The target is a DegV family protein from Thermohalobacteraceae.

Target sequence: MEKIKIITDSVSDIPSQYIDEYDIEVIPLTINFESESYKDKVDITVDEFYKKMDESNKLPTTSQVTPMEFLNTYEKFKDDYDYLIVITLSSKLSGTYQSAITAAQLAEIEDKVIVIDSKGITLGQGLIVLEAAKMAKNGKNKDEIIERLNELIDKLEYIIVVDSLENLKKLGRISATKAFLGEKLKIKPVITMKDGYIVQMDKIRGRKKVIKWIIEKMKSENVNLKDKTIAINYARNEEFGIELVDTIKENFDVSEIVFGEVGCTVAIFAGTGAFAIYYEKE

Starting minibinder sequence: NKIIEEMKKLAKGPLGEFYKEMLEVYLKIDFSKFETKPKTIISEVNGKLYALYFFAFQASKDGEPEVQLFLFEKKDGKWEEVDAEEVEKQ

All structures and binding changes described here are computed predictions, not measurements.

## Design 1

Will the target be bound less tightly after the binder edit p.Ala59Leu?

Prediction: Yes, looser binding is expected, so the starting design remains the incumbent. Loop residue Ala59 grazes target Lys92, Leu93 and Arg173, among others. With leucine, no reliable complex emerges, perhaps because the larger side chain lacks room.

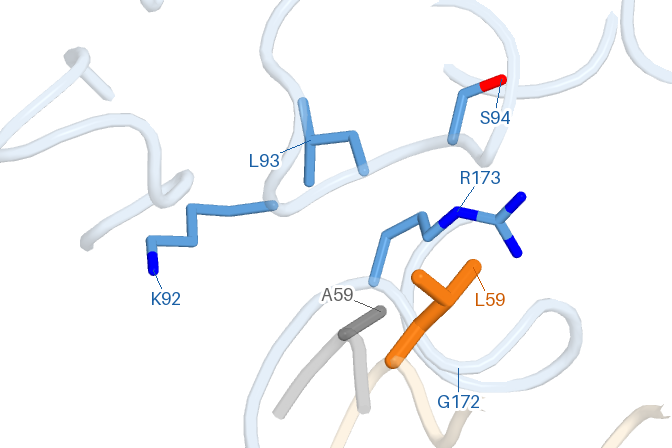
Close-up of p.Ala59Leu, with the old side chain gray, the new one orange, and target residues, including Leu93 and Arg173, blue. The close-ups each come from a single predicted structure, whose polar contacts are dashed; some don't hold up in repeat predictions, and the text doesn't count them.

## Design 2

How does p.Phe57Tyr change affinity for the target?

Prediction: It probably leaves modelled affinity unchanged. On strand 2, either ring rests against target Leu93 and Ser94, suggesting the added hydroxyl is tolerated. Tyrosine also reaches target Gly95, while binder Phe34 loses target Tyr197.

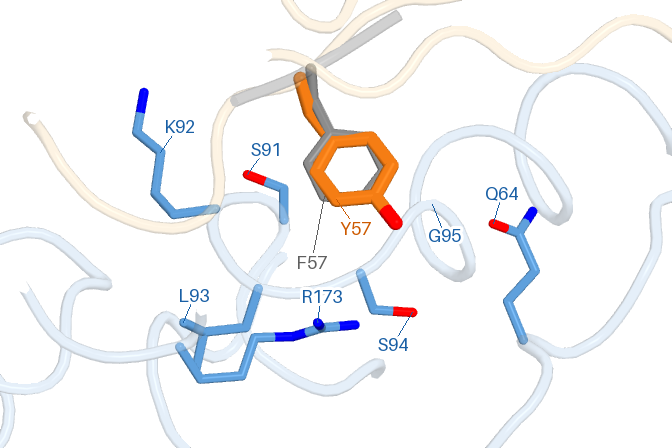
p.Phe57Tyr beside target Leu93, Ser94 and Gly95.

## Design 3

How does p.Trp79Lys fare against the incumbent?

Prediction: It probably underperforms. Trp79, on strand 4, lies against target Leu106, a nonpolar partner likely ill suited to charged lysine. The variant cannot be placed with confidence.

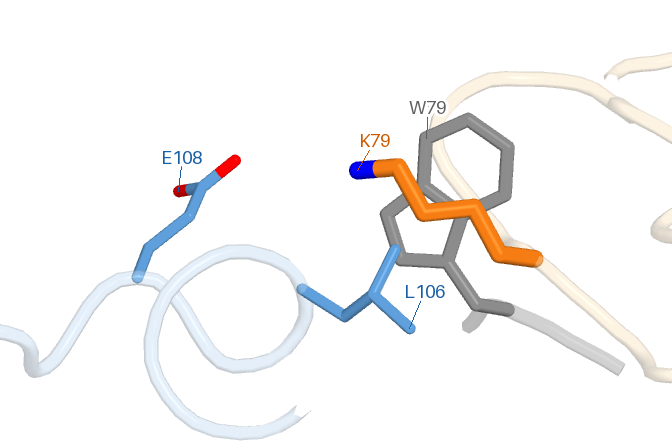
p.Trp79Lys near target Leu106 and Glu108.

## Design 4

Is the p.Phe55Arg variant a stronger or weaker binder than the incumbent?

Prediction: Weaker, as modelled. Phe55, on strand 2, covers target Gly95 and Gln98. Arginine yields no dependable pose, possibly because its long, charged side chain fits poorly against this uncharged patch.

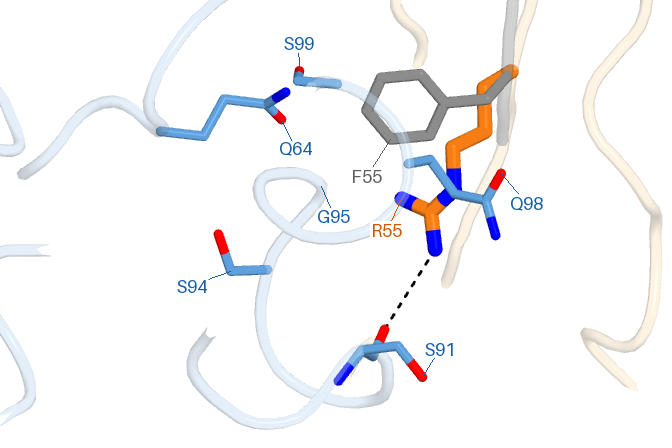
p.Phe55Arg near target Gly95 and Gln98.

## Design 5

Will the target be held less tightly after p.Glu81Ala?

Prediction: No, about equally tight binding is expected. Either residue on strand 4 only brushes target Met68, so the charge appears dispensable. Binder Ala59 gains contact with target Arg173, but the incumbent stays.

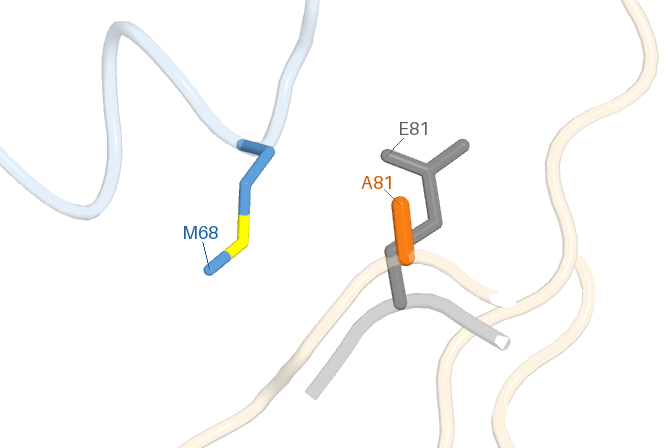
p.Glu81Ala beside target Met68.

## Design 6

How do p.Phe34Gly and p.Phe55Asn together change affinity?

Prediction: They probably raise modelled affinity, and both enter the incumbent. In the binder's loop, Phe34's packing against target Tyr197 gives way to a hydrogen bond from the Gly34 backbone to target Lys92. Binder Asn55 keeps contact with target Gln98 but not Gly95.

Elsewhere, the backbones of binder Lys61 and Asp62 bond to target Ser175. A more flexible loop or a better polar match might help, but neither edit can be credited alone.

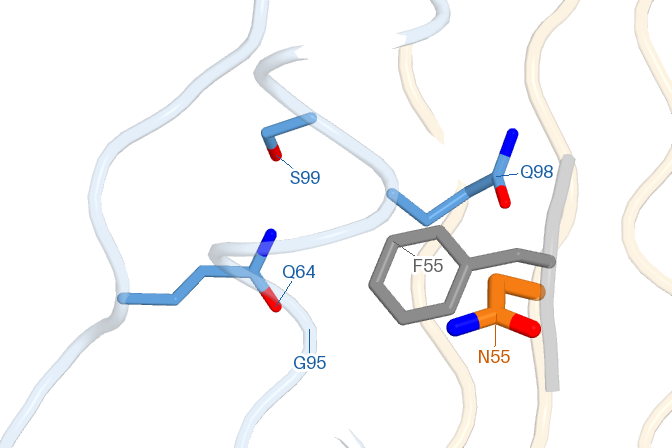
p.Phe55Asn among target Gln64, Gly95 and Gln98.

## Design 7

How does p.Gln68Ser compare with the incumbent?

Prediction: It probably outperforms it, and is carried forward. On strand 3, serine keeps the hydrogen bond to target Gln64 while shedding glutamine's packing there. The shorter side chain may let neighbors settle, since binder Tyr53 now bonds to target Gln64, and binder Thr40 to target Thr102.

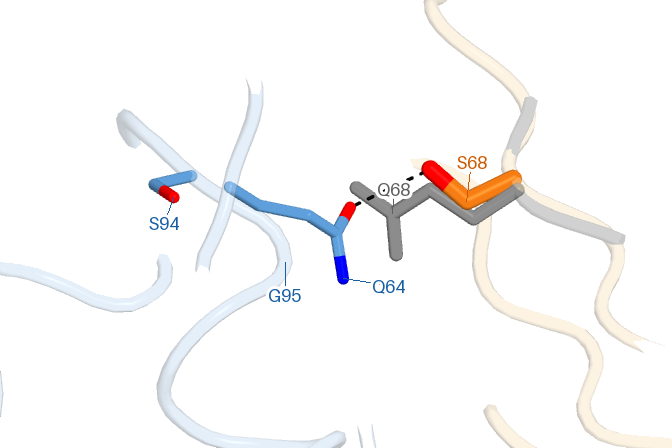
p.Gln68Ser beside target Gln64.

## Design 8

Does p.Tyr53Ala make a stronger or weaker binder than the incumbent?

Prediction: A stronger one is expected, and the edit is kept. Tyr53, on strand 2, contacts target Pro67, Gln98 and Thr102 and hydrogen-bonds to Gln64 and the Gly95 backbone. Alanine merely skims Thr102. However, binder Asn55 takes over both hydrogen-bond partners, suggesting that the ring obstructs a better-placed amide.

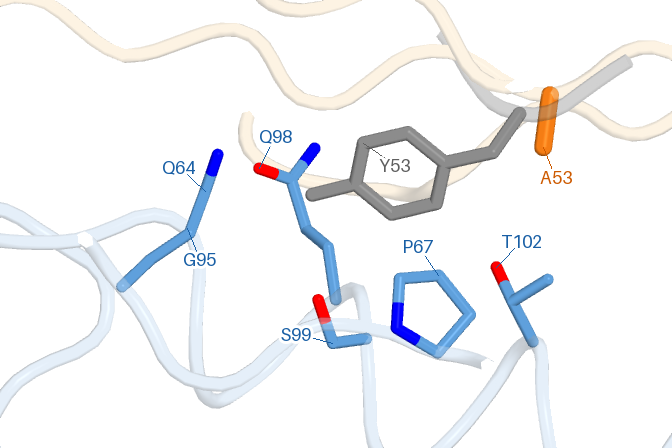
p.Tyr53Ala among target Gln64, Gly95 and Thr102.

## Design 9

Will the target be bound less tightly after p.Phe57Asn and p.Asp62Leu?

Prediction: Yes, computed binding is looser. Binder Asn57 bonds to the backbone of target Lys92 but gives up the ring's packing against Leu93, Gly95 and Arg173. In the binder's loop, nonpolar Leu62 cannot reproduce aspartate's hydrogen bonds to target Ser175 and the Ala176 backbone. Either loss could be responsible.

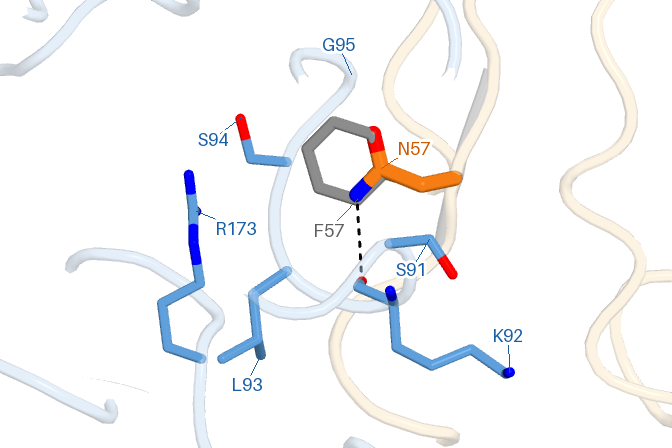
p.Phe57Asn near target Lys92, Leu93 and Arg173.

## Design 10

What do p.Phe57Asn and p.Phe70Ser together do to affinity?

Prediction: They probably lower modelled affinity sharply. Binder Asn57 only grazes the target stretch from Ser91 to Gly95, and Ser70, on strand 3, loses phenylalanine's hold on target Thr66 and Pro67. Binder Asn55 also loses hydrogen bonds. Removing both rings plausibly strips away too much packing, though their shares cannot be separated.

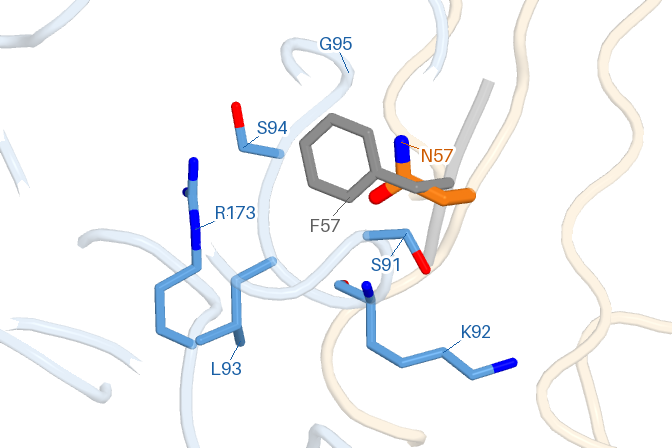
p.Phe57Asn alongside target Ser91 through Gly95.

## Design 11

How does p.Phe31Gln measure up to the incumbent?

Prediction: It probably underperforms. Loop residue Phe31 lightly touches target Tyr197, whereas glutamine makes no lasting contact. Binder Phe57, Ala59 and Ser60 each lose some packing, so the ring may support the interface indirectly.

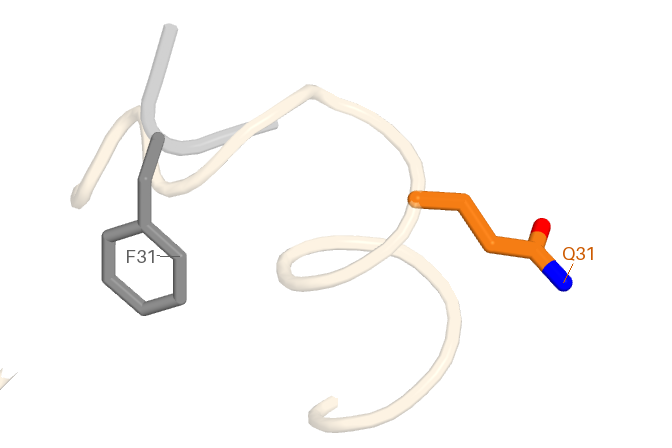
p.Phe31Gln, with the old binder overlaid on the new pose and no target residue near enough to draw.

## Design 12

Is the p.Trp79Phe variant stronger or weaker than the incumbent?

Prediction: Neither, its computed binding is about on par, and tryptophan stays. Phenylalanine still presses against target Leu106 but cannot hydrogen-bond to its backbone. Given the lysine result, nonpolar packing seems to matter more than that bond.

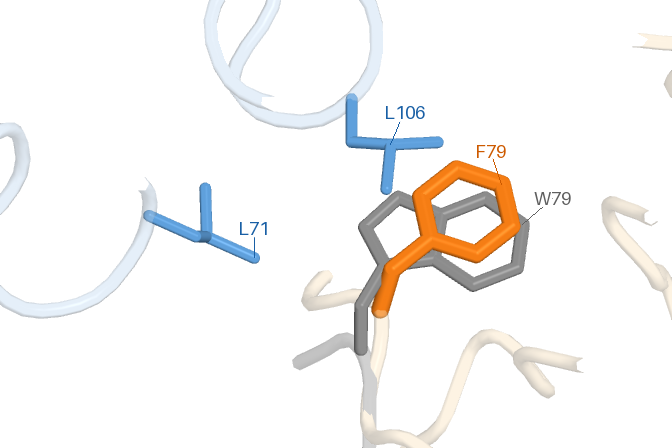
p.Trp79Phe near target Leu71 and Leu106.

## Design 13

Will p.Pro38Ala loosen the binder's grip?

Prediction: No, a similar grip is expected, and proline stays. This loop position keeps contact with target Gln98 but loses Ile101. Binder Asn55 drops its bonds to target Gly95 and Ser99, perhaps offset by a new one from binder Ser60 to the backbone of target Gly172.

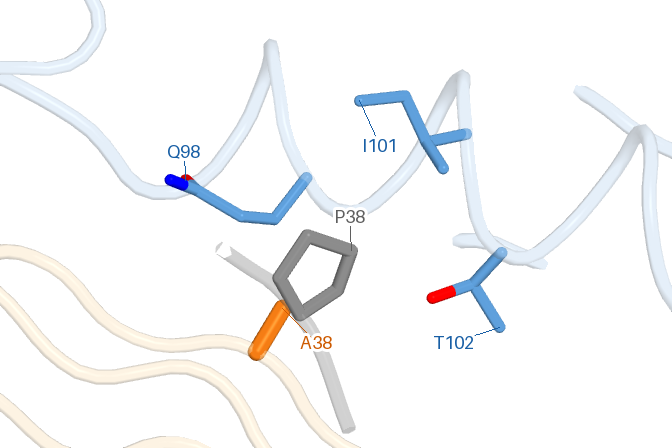
p.Pro38Ala beside target Gln98 and Ile101.

## Design 14

How does combining p.Asn55Arg with p.Ala59Asp change affinity?

Prediction: It probably lowers modelled affinity greatly, leaving no trustworthy pose. In the incumbent, Asn55 bonds to target Gln64, Ser99 and the Gly95 backbone, while Ala59 nestles against target Leu93 and Arg173. Larger, charged replacements may disrupt either site. Arginine's earlier setback makes it a suspect, but aspartate's share is unknown.

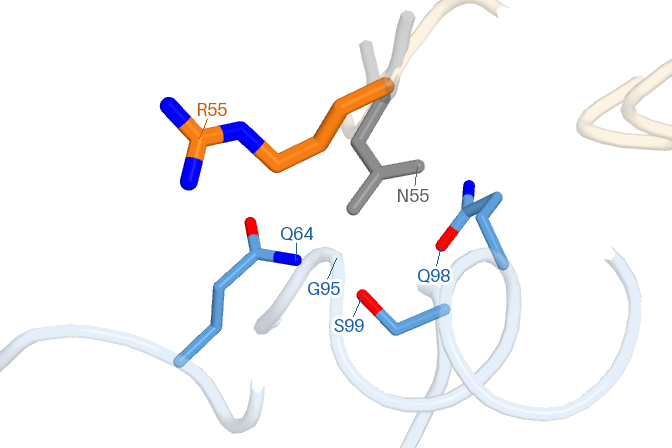
p.Asn55Arg among target Gln64, Gly95 and Ser99.

## Design 15

How does p.Phe72Arg perform relative to the incumbent?

Prediction: It probably underperforms by a wide margin. Phe72, on strand 3, sits against target Pro67, Met68 and Leu106. No convincing complex forms with arginine, likely because burying a charge on this hydrophobic patch is costly.

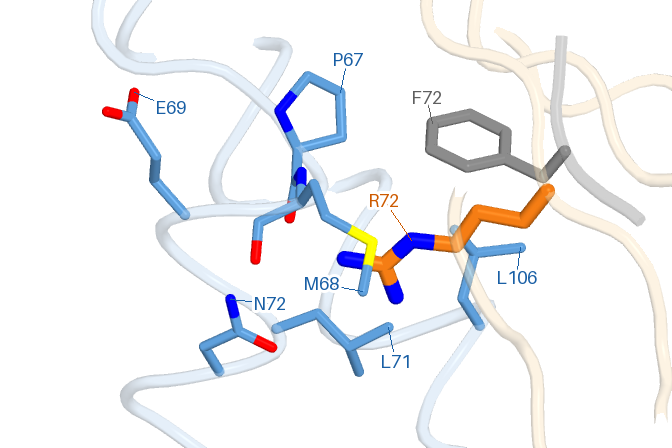
p.Phe72Arg, overlaid on the earlier design's pose, near target Pro67, Met68 and Leu106.

## Design 16

Is the p.Phe54Leu variant a stronger or weaker binder than the incumbent?

Prediction: Stronger, as computed, and it becomes the incumbent. Either residue on strand 2 scarcely reaches target Gln98. Binder Thr36 gains packing against target Lys92, but the edited residue's own contacts do not explain the improvement.

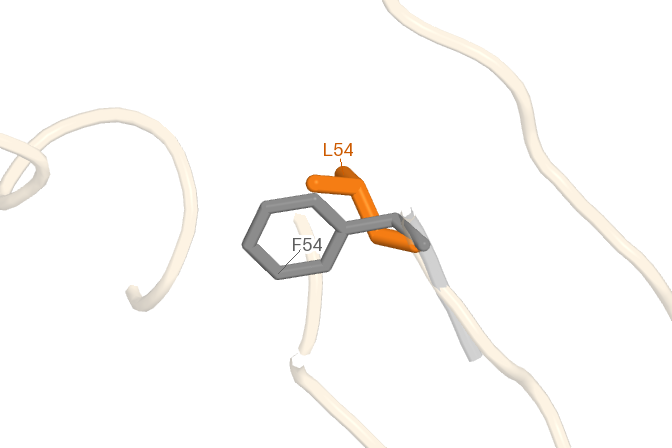
p.Phe54Leu, with no target residue close enough to draw.

## Design 17

Will the target be bound less tightly after p.Asn55Tyr?

Prediction: Yes, weaker binding is expected. Tyrosine meets target Pro67, Gln98 and Thr102, bonding to the last, but forfeits asparagine's bonds to Gln64, Gly95 and Ser99. Binder Thr36 also loses target Ser91 and Lys92. Although other hydrogen bonds appear elsewhere, a compact amide seems to suit this site better.

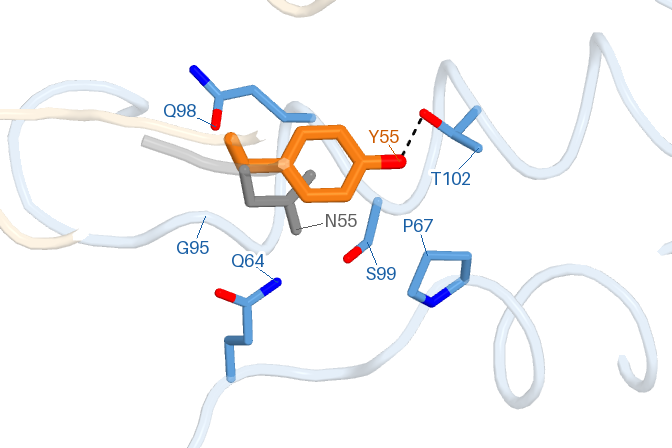
p.Asn55Tyr among target Gln64, Pro67, Gln98 and Thr102.

## What the predictions favor

The best design carries p.Phe34Gly, p.Tyr53Ala, p.Phe54Leu, p.Phe55Asn and p.Gln68Ser, and is predicted to bind far better than the start.

Final sequence: NKIIEEMKKLAKGPLGEFYKEMLEVYLKIDFSKGETKPKTIISEVNGKLYALALNAFQASKDGEPEVSLFLFEKKDGKWEEVDAEEVEKQ

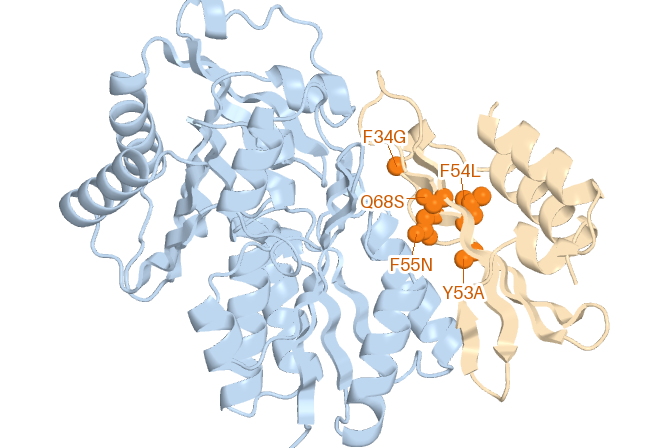
The final complex, with the target pale blue, the binder pale orange and side chains differing from the start as orange spheres.

The predictions favor aromatic packing around a compact polar center. Binder Phe57 covers target Leu93 through Gly95, while binder Phe70, Phe72 and Trp79 span target Pro67, Met68 and Leu106. Tyrosine is tolerated at binder position 57, and phenylalanine at 79. In the center, binder Asn55 and Ser68 hydrogen-bond to target Gln64, with Ala53 apparently leaving them room.

Elsewhere on the binder, the predictions prefer alanine at 59, phenylalanine at 31 and leucine at 54. Support for Gly34, Asp62 and Phe70 comes only from paired edits. The predictions disfavor positive charge at 72 or 79, bulky side chains at 55 or 59, and small polar replacements for the rings at 57 and 70 together.